# Fitting a nanobody to a HigA family antidote protein

A mostly helical surface with exposed leucines and a tryptophan among charged and amide side chains poses a chemical problem. A binder has to cover the greasy parts while offering partners to any polar groups it takes out of water. The target here was such a protein, an addiction module antidote of the HigA family from Paenibacillus.

Target sequence: MSLSNQYKAGVAIPPGETIQEVIEDREITVIQLAKGIELHEELTKGLLTGKVRITPDIANRLEQFLEIGHSFWLNLERNYNETLLRLWDQNMAVNGGEGAE

Starting nanobody: EVQLVESGGGLVQPGGSLRLSCAASGRISDFIIKGWYRQAPGKGRELVAGIHRLIDRPGYADSVKGRFTISRDNAKNTLYLQMNSLRPEDTAVYYCAFSSSPGVDVPEGAFDYWGQGTLVTVSS

Predicted starting complex, target first:
């Protein structure tokens, strides 16, 4: 029996939650992360909160510092973006009609 | 804390156009979601158009697609709504709203900051 996975997430989880778990496990501060990946603290905080995209360049920087492959980060980012787009489209279709009072 | 002020509303005949502006007291590029809602008399607020920083295209309610265009000018910290081919059912108070959260379940209550609104009346 072969079934495709038809469950779709109801919430988009940014890759930054995974980054946060990794640095907490390793006792790395946000300042140390920013220095290690050679990005400004503000941009690094944006990665952690899902406000900034993980580009291929950022994924390589994460790989070099955290020793977790860049493709892992890019896959998380792709899944995040796909979920965002799906929920965005759903919300516009639902909220475009008359609301109940 | 950020303050949002809408302007550009007014009385217009059906088929007319208006351009709404939303001036922000802070950098609008800091916000992930920027949108326009409207509230017609006796109805709840409804999402009209939105921009999500991480999504390649604006979103529009089906009722306004092809007629309304959302845009922004980050340098002026201003969000715009160009409304063309206006209809009487577009009559409402229009609000801009910003969210600093990347979450995309964007019901009315998910936005952190709201303007006080600008009235648009489309009347023959």

All structures and outcomes below were computed, and none was measured. Numbering is sequential along each chain and follows no antibody scheme. Residues belong to the binder unless marked as the target's.

The site comprised a helical stretch from target Y80 to G96 and a neighboring patch around target K51 and R53. Each step made replacements in the best design so far, and only improvements were carried forward.

## Step 1: I55->H + V104->S

I55 in CDR2 packed against target L84, L85 and W88, while V104 in CDR3 rested on target L84 and L87. The predicted consequence of I55->H + V104->S was a large loss in binding, with no reliable docking arrangement. Both replacements put polar groups against leucines, which probably undermined the hydrophobic contact, although their shares could not be separated.

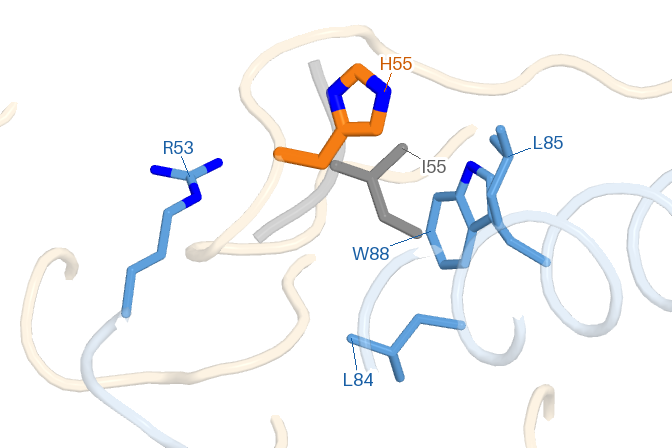
I55->H laid onto the earlier design's pose near target R53, L84, L85 and W88, with the old side chain gray, the new one orange and target residues blue. These views use one predicted model apiece and draw its polar contacts as dashes; the discussion ignores those that don't recur across predictions.

## Step 2: P102->N

P102 in CDR3 lay against target G50. The binder carrying P102->N roughly matched the starting design in predicted binding and was not kept. The asparagine hydrogen-bonded to the backbone of target T49, and R57 and V106 gained packing on the target helix. A new hydrogen bond may only repay the cost of taking its partners out of water.

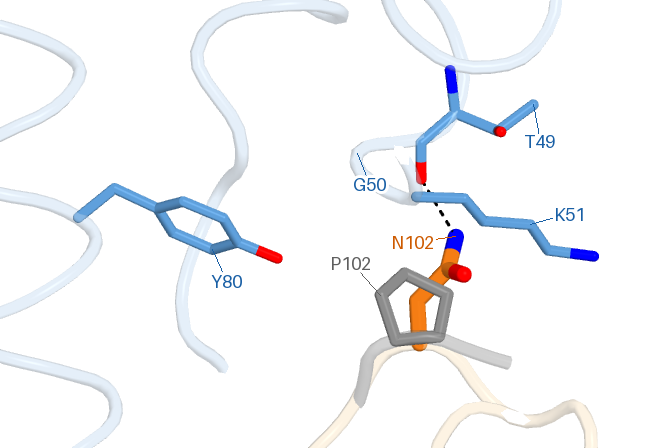
P102->N beside target T49, G50, K51 and Y80.

## Step 3: P102->T + P107->R

P102 still touched target G50, whereas P107, also in CDR3, had no consistent contact. According to the prediction, P102->T + P107->R made the binder better at holding the target, and it became the best design so far.

T102 packed against target K51, and R107 grazed target N95. R57 gained contact with target L85 and V106 with target W88, while framework D62 formed a backbone-to-backbone hydrogen bond with target G96. Removing the prolines may have let CDR3 settle differently, but neither replacement could be credited alone.

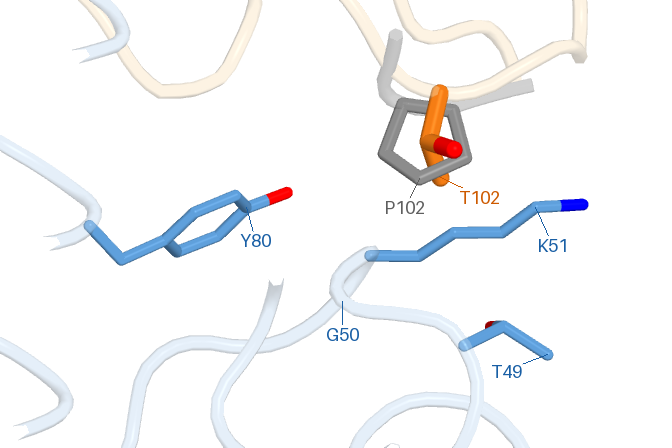
P102->T beside target T49, G50, K51 and Y80.

## Step 4: R57->L

R57 in CDR2 packed on target L85, hydrogen-bonded through its backbone to target W88 and formed a salt bridge with target D89. R57->L yielded a binder predicted to grip less firmly. Leucine only brushed target W88, and the D62 bond to target G96 disappeared. Arginine probably suited this spot because its long stem could cover a leucine while its charged tip reached an aspartate.

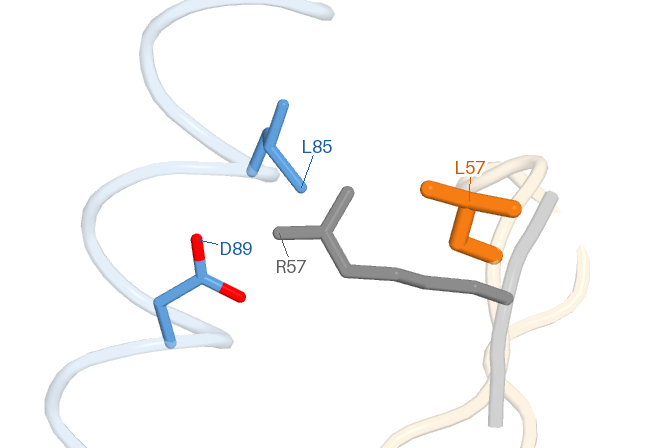
R57->L near target L85 and D89.

## Step 5: L54->G + T102->N

L54 in CDR2 packed on target Y80 and L84, with its backbone bonded to target R53, and T102 touched target K51. L54->G + T102->N was expected to weaken the complex greatly, and no dependable pose emerged. Since asparagine at 102 had been tolerated in step 2, glycine was the likelier cause, as it removes a hydrophobic side chain and loosens the backbone.

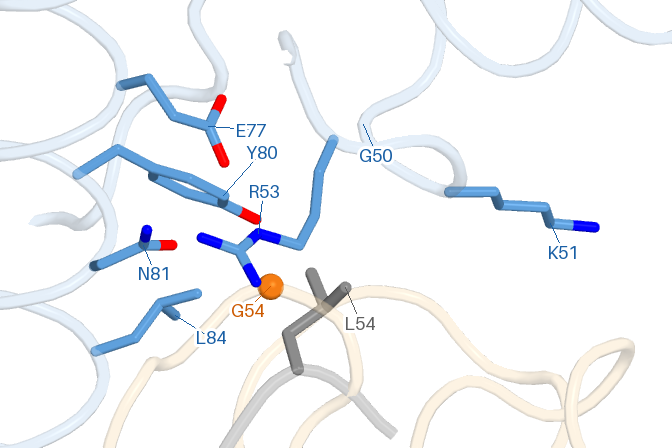
L54->G amid target K51, R53, Y80, N81 and L84.

## Step 6: P58->A

P58 in CDR2 made only glancing contact with target W88. For P58->A, the computed consequence was a large gain in binding, making this the best design so far.

Alanine itself hardly touched target W88 either. However, neighboring R57 now packed on that tryptophan, and V106 traded packing on target N91 for a backbone hydrogen bond to it. L54 lost its backbone bond to target R53. The benefit was probably indirect, with a small residue free of proline's ring letting the loop seat better.

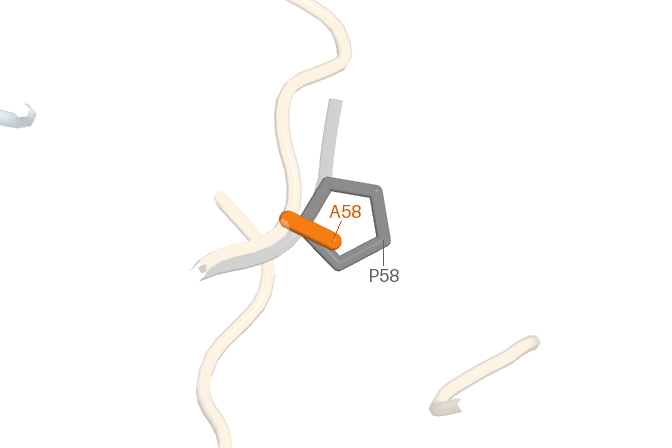
P58->A, with no target residue close enough to be drawn.

## Step 7: T102->P + V106->P

T102 packed on target K51. V106 in CDR3 covered target W88, M92 and N95, and its backbone bonded to target N91. The binder carrying T102->P + V106->P fell far short of the best design so far in predicted binding.

P102 merely skimmed its surroundings, and P106 packed only on target N91 and N95. V104 gained a backbone bond to target N91 but lost contact with target L84. Proline cannot donate a backbone hydrogen bond and restricts loop shape, so either replacement could have displaced CDR3.

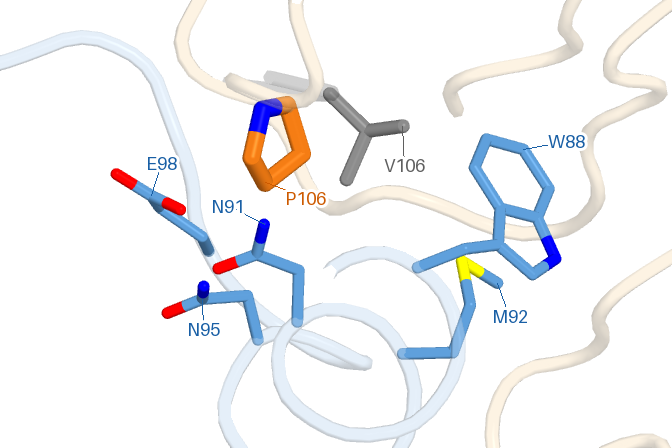
V106->P near target W88, N91, M92 and N95.

## Step 8: I33->T + R107->S

I33 in CDR1 packed on target W88, and R107 lightly touched target N95. According to the prediction, I33->T + R107->S left the binder about as good at holding the target, so it was not adopted. Threonine, branched like isoleucine, kept the tryptophan contact, while serine grazed target N91 and N95. The arginine at 107 therefore seemed dispensable.

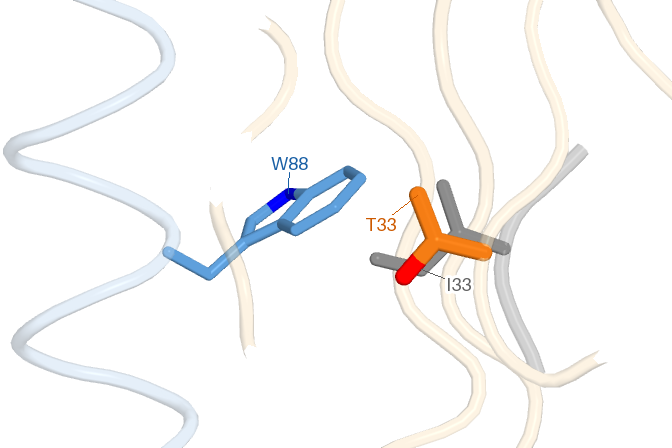
I33->T beside target W88.

## Step 9: G59->N + T102->V

G59 in CDR2 brushed target W88 and M92, while T102 rested on target K51. G59->N + T102->V yielded a binder with a far weaker predicted grip.

V102 kept the lysine contact, and N59 packed on target W88 and bonded to its backbone. Yet R57 lost its packing on that tryptophan, and framework L47 and A61 lost theirs on target N95 and G96, respectively. A side chain at 59 may have pushed the surfaces apart, though losing the threonine hydroxyl could also have mattered.

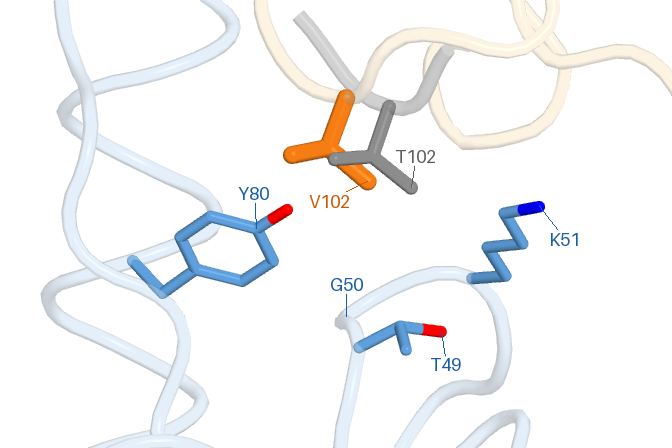
T102->V beside target T49, G50, K51 and Y80.

## Step 10: I32->D + T102->Y

I32 in CDR1 and T102 both packed against target K51. I32->D + T102->Y was expected to weaken the complex. Both new residues still touched the lysine, and D32 added a salt bridge to it, but L54 lost contact with target Y80. An exposed ion pair often gains little over hydration, and the bulky tyrosine may have disturbed nearby packing.

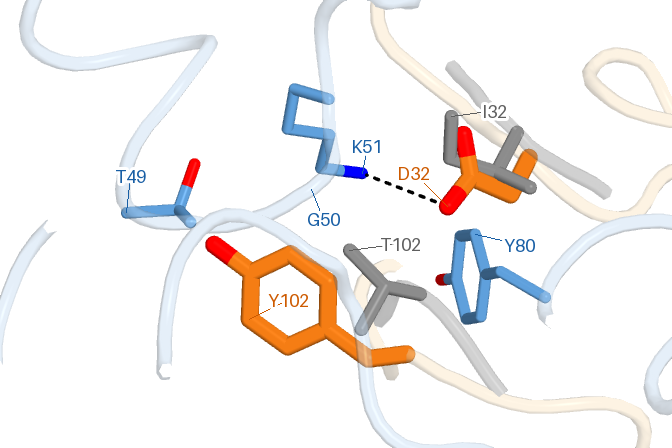
I32->D + T102->Y around target T49, G50, K51 and Y80.

## Step 11: I33->F + A58->Y

I33 packed on target W88, which A58 only grazed. The predicted consequence of I33->F + A58->Y was a loss in binding. The rings made much the same contacts as their predecessors, but the salt bridge from R57 to target D89 vanished, as did framework packing on target N95 and G96. Extra bulk at either position may have shifted the binder.

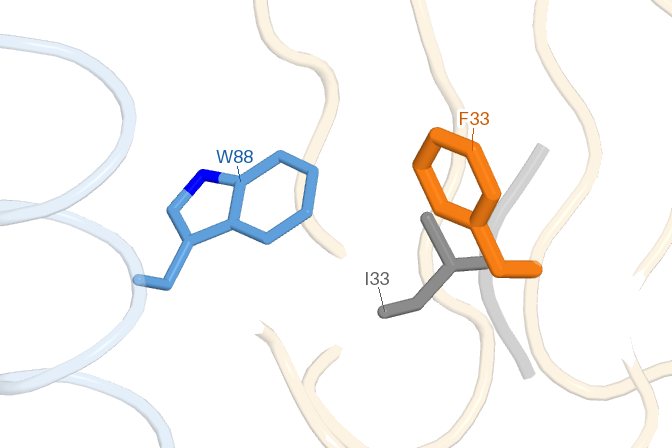
I33->F beside target W88.

## Step 12: H52->M + D105->N

H52 in CDR2 packed on target W88, and D105 in CDR3 made slight contact with target N91. The binder carrying H52->M + D105->N greatly underperformed the best design so far in predicted binding, with no trustworthy pose. The histidine ring or the aspartate charge may have supported loop shape, but there were no new contacts to show which.

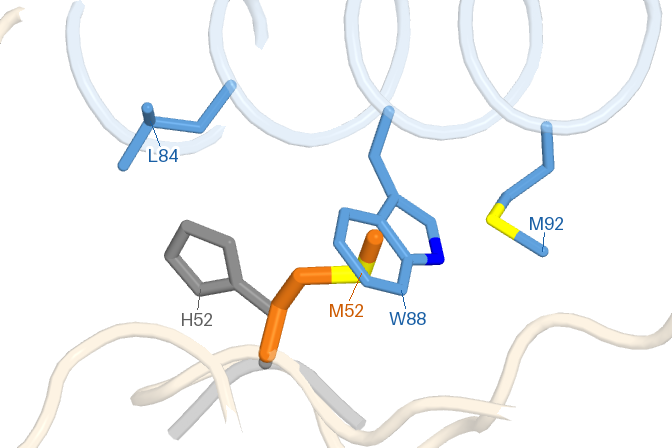
H52->M laid onto the earlier design's pose near target L84, W88 and M92.

## Step 13: H52->M + V106->T

H52 and V106 both packed on target W88, with V106 also reaching target N91, M92 and N95. According to the prediction, H52->M + V106->T made the binder worse at holding the target.

M52 touched target L84 and W88. T106 added hydrogen bonds to target N91 and N95 but gave up packing on target M92 and N95, and L54 lost target Y80. The polar gains apparently did not cover the packing losses. Methionine at 52 was compatible with a pose here, hinting that D105->N had contributed in step 12.

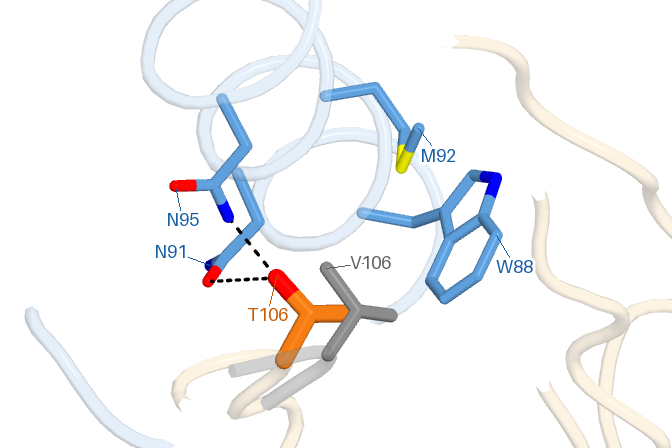
V106->T near target W88, N91, M92 and N95.

## Step 14: F31->V + V104->T

F31 in CDR1 had no lasting target contact, while V104 packed on target L84, L87 and W88. F31->V + V104->T yielded a binder predicted to grip more firmly, and it became the best design so far.

V31 made no steady contact either. T104 retained the valine's packing and bonded to target N91 through both backbone and side chain, while V106 switched from bonding to packing on that asparagine. Threonine keeps valine's branched shape and a methyl group, which the serine of step 1 lacked. That plausibly explained the gain, although an indirect effect of F31->V remained possible.

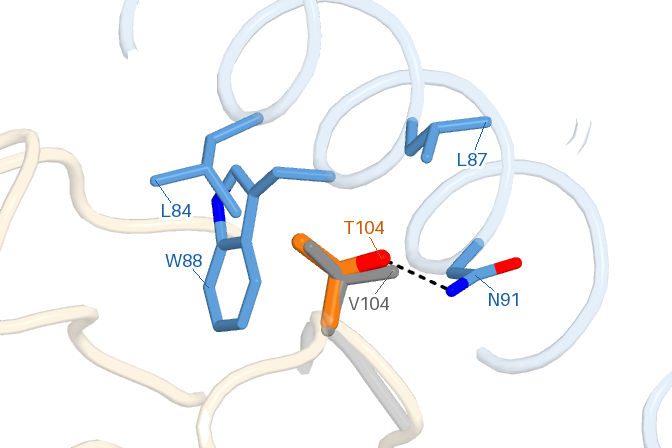
V104->T among target L84, L87, W88 and N91.

## Step 15: R57->I + R107->Q

R57 packed on target L85 and W88 and paired with target D89, while R107 skimmed target N95. R57->I + R107->Q was expected to weaken the complex. Isoleucine preserved the packing and glutamine the light touch, but the salt bridge was gone. Together with step 4, this suggested that hydrophobic contact at 57 could not substitute for the charge.

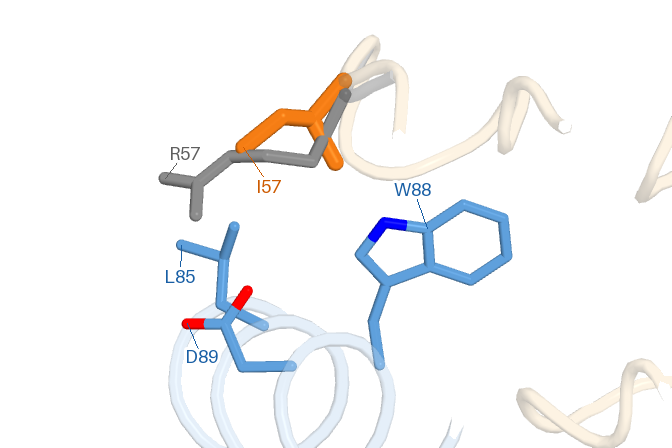
R57->I near target L85, W88 and D89.

## Step 16: I33->Y + R107->S

I33 lay against target W88, and R107 grazed target N95. The computed consequence of I33->Y + R107->S was a large loss in binding. Both new residues kept those contacts, but R57 no longer packed on target W88. Serine at 107 had been tolerated in step 8, on an earlier design, so crowding by tyrosine was the likelier cause.

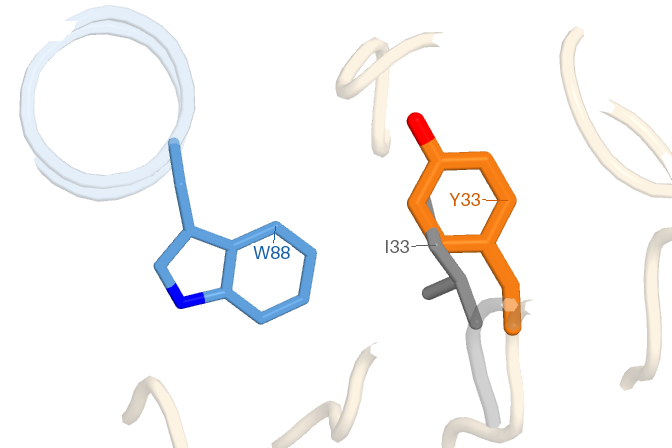
I33->Y beside target W88.

## The resulting design

The best design overall came from step 14 and carried F31->V + P58->A + P102->T + V104->T + P107->R. It had a confidently modelled interface and was predicted to bind far better than the starting nanobody.

Final sequence: EVQLVESGGGLVQPGGSLRLSCAASGRISDVIIKGWYRQAPGKGRELVAGIHRLIDRAGYADSVKGRFTISRDNAKNTLYLQMNSLRPEDTAVYYCAFSSSTGTDVREGAFDYWGQGTLVTVSS

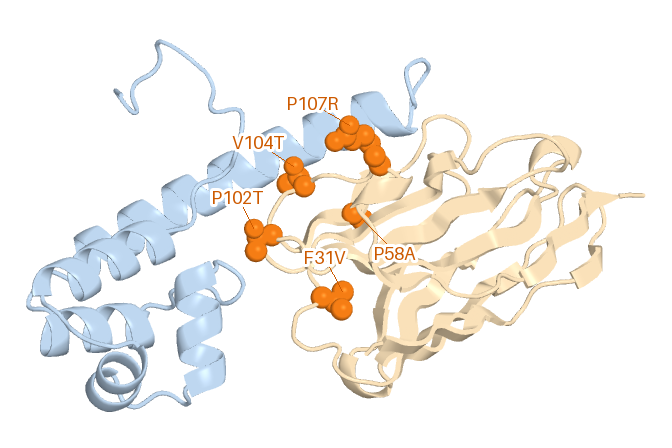
The whole final complex, with the target pale blue, the binder pale orange and side chains that differ from the start as orange spheres.

## What this target wants from a binder

The predictions favored close, mostly hydrophobic packing around target W88 and its neighboring leucines. L54 and I55 supplied aliphatic bulk, H52 lay against the tryptophan, and V106 extended the cover to target M92. Position 33 appeared to suit a compact branched residue, either isoleucine or threonine.

Polar groups were favored where they also preserved packing, as with arginine at 57 facing target D89 and threonine at 104 facing target N91. At the edges, I32 and T102 rested on target K51, binder R53 and S100 hydrogen-bonded to that lysine, and framework L47, A61 and D62 met the helix end. Alanine at 58 gave the clearest single gain despite hardly touching the target.

The models argued against removing the charge at 57. More tentatively, because these replacements came in pairs, they disfavored aromatic rings at 33, 58 and 102, methionine at 52, glycine at 54, histidine at 55, asparagine at 59, serine at 104 and proline at 106. A new hydrogen bond or salt bridge did not ensure a predicted gain, especially when packing was lost elsewhere.